Designing a minibinder against a Curvibacter DUF1488 protein

The target is a DUF1488 family protein from Curvibacter, possibly just one domain of it.

Target sequence: MSALTRPPAGGPSSPVPPTAAPAPAAAPPTEEAYLHEGSETVRFVLHLPEGLVDASISRQALRHRFGAGEHPTDLVPTYHAHQAVIQAAVVHRLRQGAHAPVMLREADFPVPARGR

Its site combines strand residues H36, R43, V45, L52, D54 and M103 with loop residues S39, H99, A100, P101 and R105.

The binder starts as this 63-residue sequence: NRIERIIKNIISLIKRIIELLKKILGGEGASEEAREDLKDAIDALKDFIKELIREIKAAIAAQ

Modelled complex:
Amino acid sequence: MSALTRPPAGGPSSPVPPTAAPAPAAAPPTEEAYLHEGSETVRFVLHLPEGLVDASISRQALRHRFGAGEHPTDLVPTYHAHQAVIQAAVVHRLRQGAHAPVMLREADFPVPARGR
Amino acid sequence: NRIERIIKNIISLIKRIIELLKKILGGEGASEEAREDLKDAIDALKDFIKELIREIKAAIAAQ
């Protein structure tokens, strides 16, 4: 009997927004990430349940791991394009006992083994 | 809470700068990577100190 095995395509994957919680007034568009010209790193703030964590990622990591171009102006857009992976690397470092500011290098992003 | 975060960053950077200086002066050679890390840590330290001063001034002005 197959009548009971039809899961509906209902159940929207989009949860309702949180109930009218007082939104923090901070809606910073670029306050979270910027290029530091002296060191050619992108500095950003990671928002975690335990608080804000200041972090950065090197030019070499952005170029060699995430495909940033040669111009420094390409670094911030590349960070934004890969923000989830980069922020996960910050979390990984914190779990290993690192302290903020977490300064990520190319070695913090293991080369993906495509040949699996 | 922000001031506490900035202070923690500053302390961490000072410790990290000391470790990097030990590597560079201790004969491991002044690898380009270590010198770049030192420059980044010093620049970050300067920025967080400026931010701390800004936050303290703002807190004083609000009183």

Its first helix meets target L52, D54 and the H99–P101 loop, while its second reaches from target H36 to R105. All structures here are computed, and every verdict on binding is a prediction from a modeled interface, not a measurement. Each step mutates the binder and is compared with the working design, the best so far.

D37, on the second helix, only grazes target R105. Should D37Q be considered a predicted gain in binding? Yes, and it becomes the working design. Q37 packs against R105, and binder D47 picks up contact with target R43. Glutamine's extra reach may be worth more here than aspartate's charge.

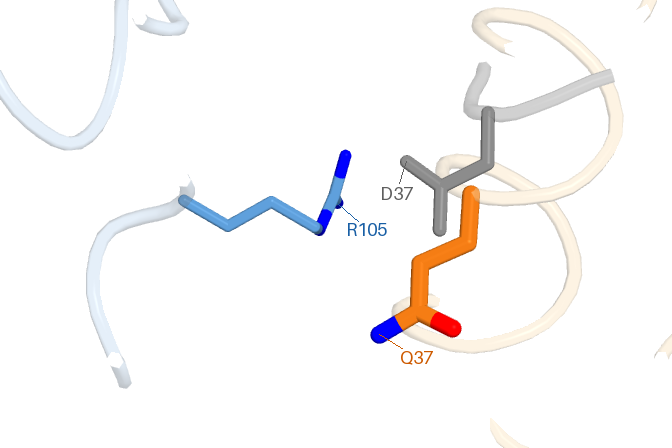
D37Q beside target R105, with the old side chain gray, the new one orange and target residues blue. Here and below, any dashes link polar atoms that lie close in one sampled model; some don't hold up in repeat predictions, and the text doesn't count them.

One turn along, D40 forms a salt bridge with target R105. Is D40H predicted to be stronger, weaker or unchanged? Much weaker. The model cannot place the binder reliably, probably because a largely neutral histidine cannot replace the charge pairing.

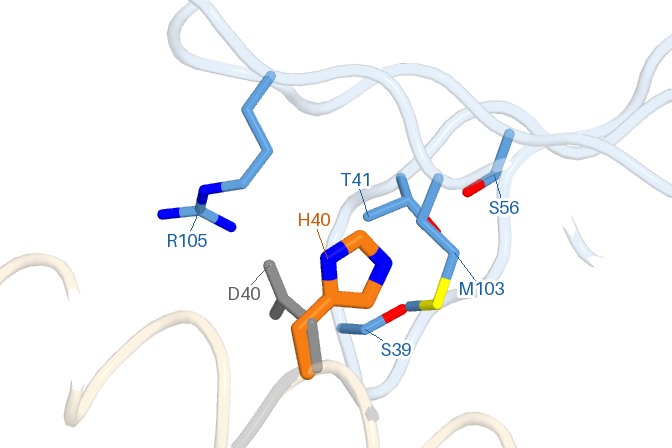
D40H overlaid on the earlier pose, near target S39, M103 and R105.

S12, on the first helix, hydrogen-bonds to the target's A100 backbone, and F48, on the second, rests against target D54 and P101. Is modeled binding diminished by S12V with F48R? Yes. V12 packs against target H99 and P101 but loses the hydrogen bond, while R48 brings positive charge close to target R43. Either could be costly.

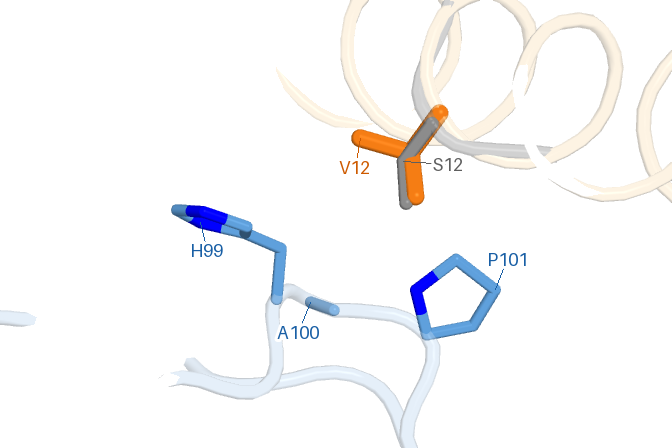
S12V beside target H99, A100 and P101.

Binder D43, on the second helix, lies against target S39. Does D43Q, paired with F48L at the D54 and P101 contact, gain predicted binding? No, it loses some. Q43 finds no lasting partner, L48 hardly reaches P101, and binder D47 loses its hydrogen bond to target H36 and its packing on target R43. The blame cannot be divided.

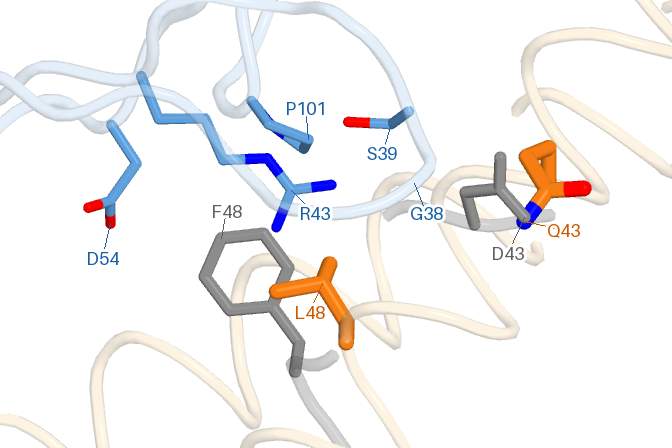
F48L and D43Q with target S39, R43, D54 and P101.

F48V alone replaces the ring that covers target D54 and P101. Where does the prediction fall: stronger, weaker or no change? Weaker. Valine makes no consistent contact, which suggests that hydrophobicity is not enough without the size to span the gap.

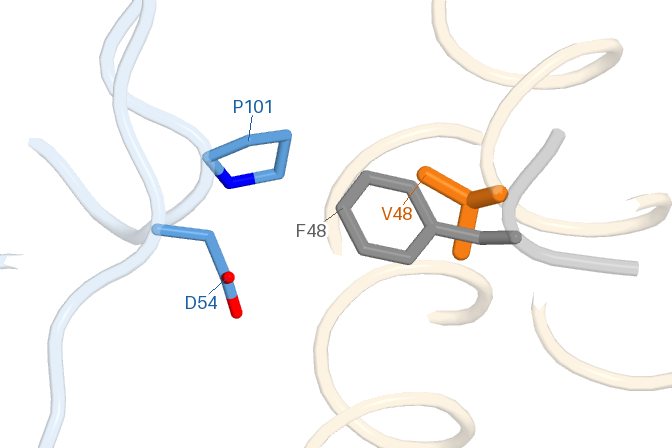
F48V with target D54 and P101.

R5, on the first helix, packs against target L52 and forms a salt bridge with target D54. Does R5E, combined with F48L over D54 and P101, diminish expected binding? Yes, greatly, and no dependable pose emerges. Reversing a charge beside D54 while shrinking another of its partners plausibly undermines the patch from both sides.

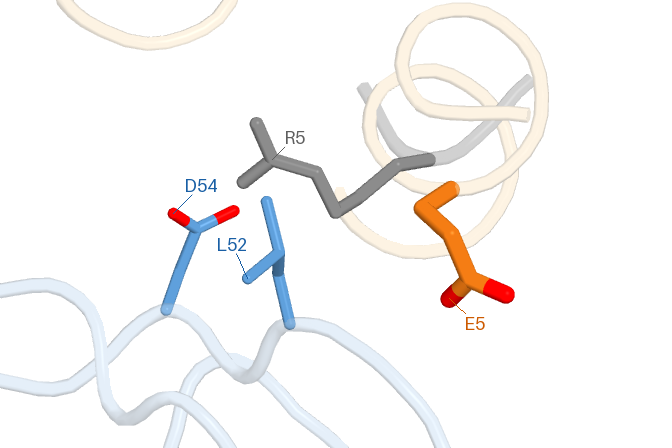
R5E with target L52 and D54.

K15, on the first helix, has no regular target contact, while binder D43 leans on target S39. Do K15R and D43I together count as a predicted gain? Yes, and both enter the working design. R15 still has no partner and I43 only brushes S39, so the contacts do not explain the improvement.

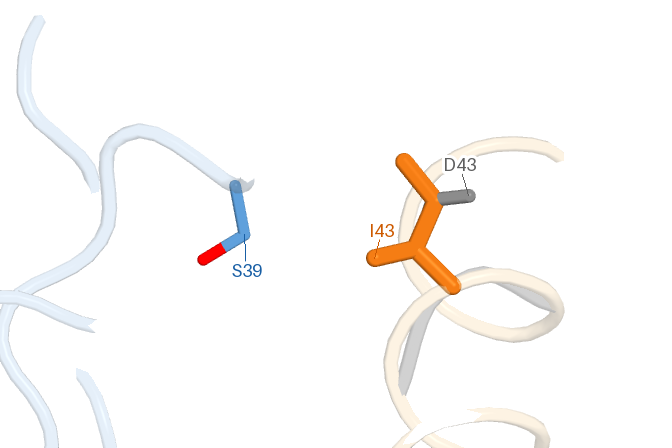
D43I beside target S39, with the old binder overlaid on the new pose.

F48P puts proline in place of the ring against target D54 and P101. Does the model call it stronger, weaker or the same? Much weaker. P48 just grazes target R43, and new packing between binder R5 and D54 does not compensate. Proline probably disturbs the helix as well as removing the ring.

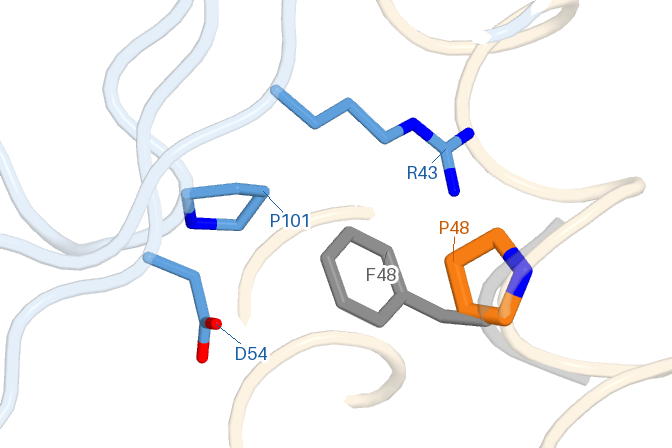
F48P with target R43, D54 and P101.

R5 engages target L52 and D54, and D47, on the second helix, packs against and hydrogen-bonds to target H36. Is predicted binding diminished by R5F with D47N? Yes, severely, leaving no trustworthy pose. Phenylalanine cannot form the salt bridge, a likely cost, though D47N may contribute.

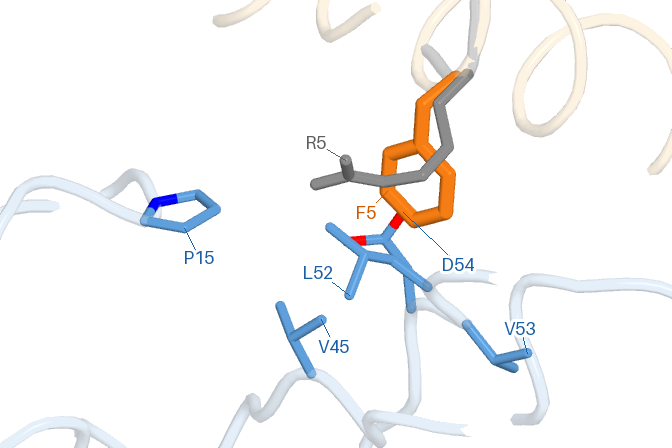
R5F overlaid on the earlier pose, near target V45, L52 and D54.

Now R5E comes by itself, replacing the partner of target L52 and D54. Should we expect a gain in binding? No, a loss is predicted. E5 sits near the like charge of D54, while binder R2 forms a salt bridge with that aspartate instead, perhaps cushioning the damage.

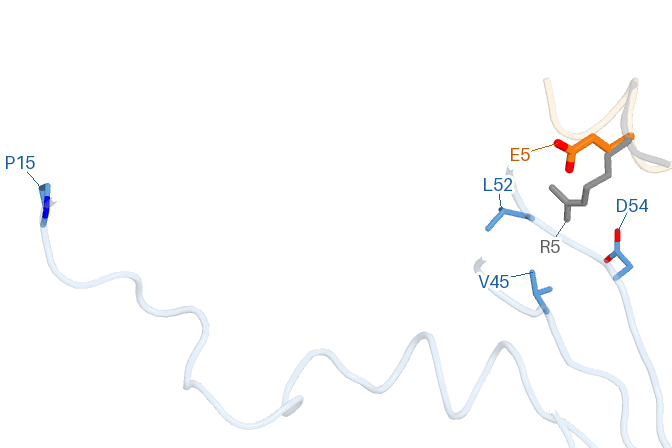
R5E with target V45, L52 and D54.

R5W offers the same L52 and D54 patch a large aromatic ring. Is the computed binding stronger, weaker or level? Far weaker, with no convincing placement. Bulk that might suit target L52 apparently cannot substitute for the charge that suits D54.

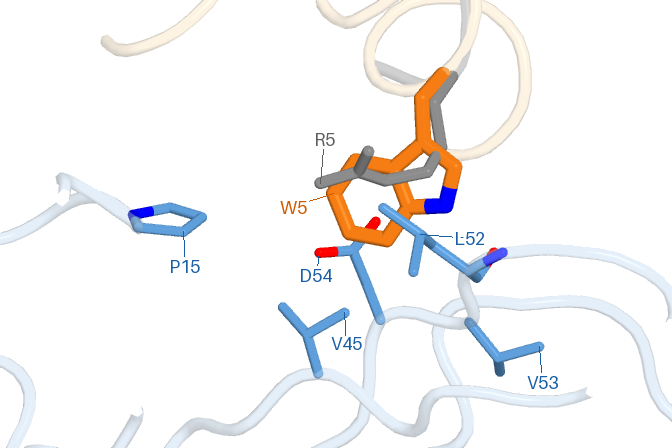
R5W overlaid on the earlier pose, near target V45, L52 and D54.

L13, on the first helix, packs against target P101. Does L13D diminish modeled binding? Yes, sharply, and the pose becomes uncertain. A short, charged side chain is presumably a poor partner for proline's nonpolar ring.

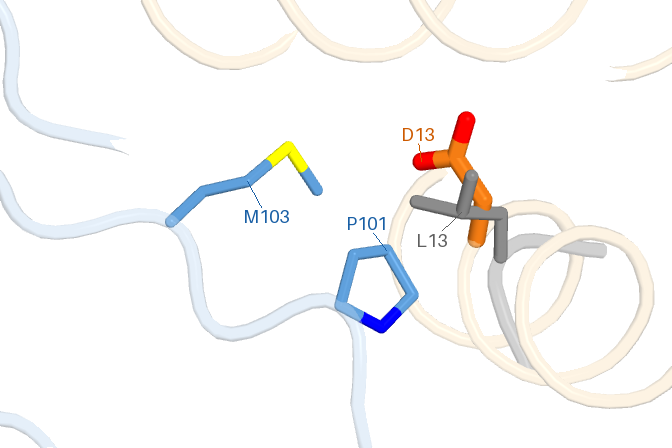
L13D with target P101 and M103.

R5T and L13F together change the contact with target L52 and D54 and the contact with target P101. Is this pair a predicted gain? No, a large loss, again without a reliable pose. Threonine lacks arginine's reach and charge, and phenylalanine may crowd the loop, but their effects cannot be separated.

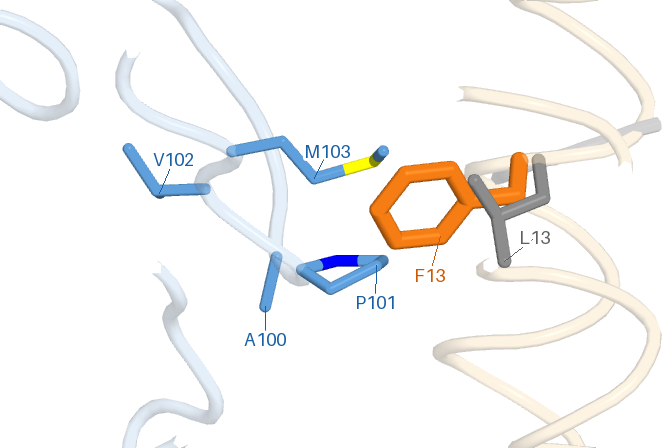
L13F overlaid on the earlier pose, near target A100, P101 and M103.

A41, on the second helix, scarcely meets target M103, while D47 bonds to and rests on target H36. Is A41H with D47S predicted to be stronger, weaker or no different? Stronger, and both join the working design. H41 packs against M103, and S47 hydrogen-bonds to target R43. Fuller cover of the methionine, the new bond, or both could be responsible.

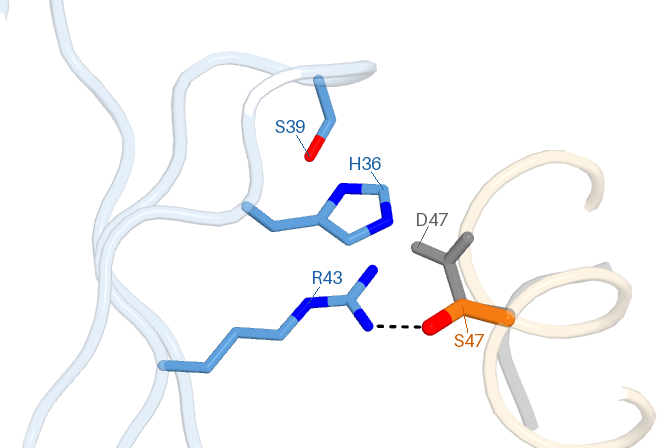
D47S with target H36, S39 and R43.

R5 holds target L52 and D54, and A44, on the second helix, sits against target M103. Do R5Y and A44M diminish expected binding? Yes. Y5 hydrogen-bonds to the backbones of L52 and D54, and also bonds to and packs against the D54 side chain. M44 touches target R43 as well as M103. Yet the salt bridge is gone, and binder N9 loses its hydrogen bond and packing with D54, so the new contacts may displace more valuable ones.

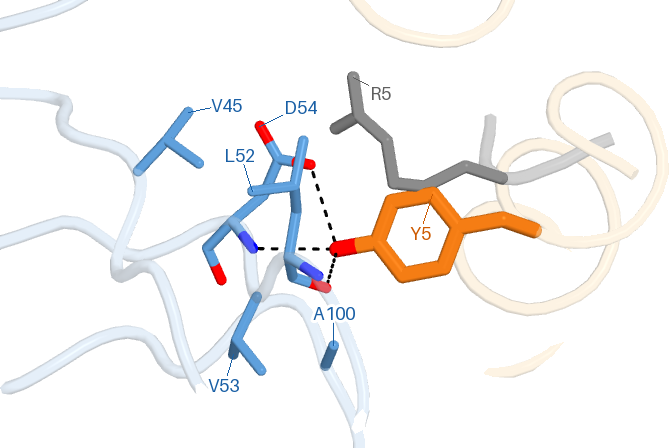
R5Y with target V45, L52, V53 and D54.

On the first helix, S12 hydrogen-bonds to the target backbone at A100, and R16 does so at A100 and P101. Should S12N with R16E be considered a predicted gain? No, it is about neutral, and the working design stays. N12 keeps the A100 bond and adds packing on target H99, which E16 barely reaches. Either the R16 bonds matter little or asparagine offsets their loss.

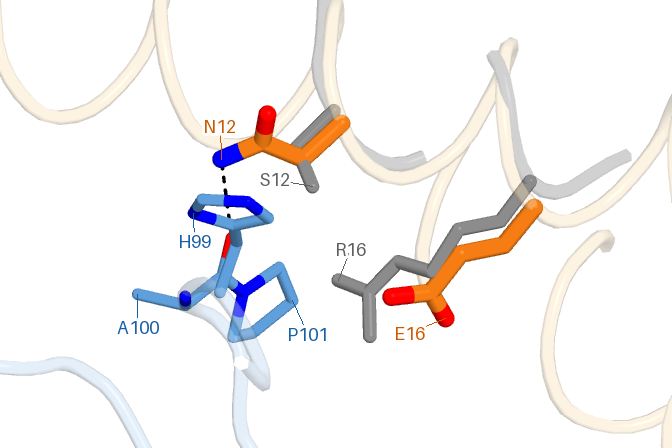
S12N and R16E with target H99, A100 and P101.

The best design overall carries K15R, D37Q, A41H, D43I and D47S. It has a confidently modeled interface and is predicted to bind far better than the start.

Final sequence: NRIERIIKNIISLIRRIIELLKKILGGEGASEEAREQLKDHIIALKSFIKELIREIKAAIAAQ

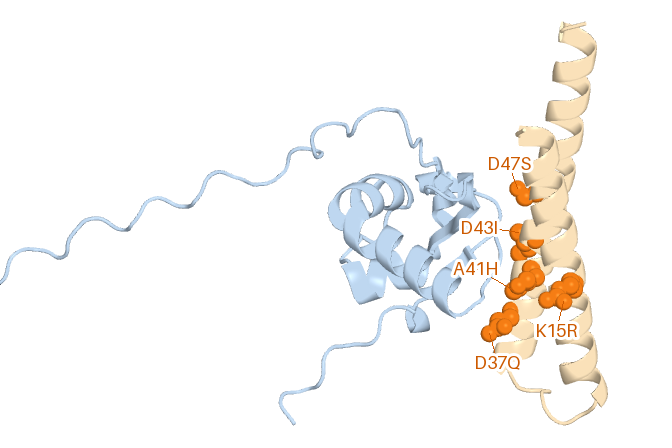
The whole final complex, with the target pale blue, the binder pale orange and side chains that differ from the start as orange spheres.

What does this target want from a binder? The predictions favor complementary charges at two points: arginine at binder position 5 for target D54, and aspartate at 40 for target R105. They favor nonpolar cover for target P101 from L13 and a full-sized F48, with N9 also bridging D54 and P101. Position 12 appears suited to a polar side chain that can bond to the target's A100 backbone.

Along the second helix, the favored design sets H41 and A44 against target M103 and lets S47 bond to target R43, although H41 and S47 are only tested together. Glutamine is preferred to aspartate at 37, even though its R105 contact is not prominent in the final model. The gain from R15 and I43 remains unexplained.

The predictions argue against giving up either salt bridge, putting an acid at 5 or 13, and shrinking F48, above all to proline.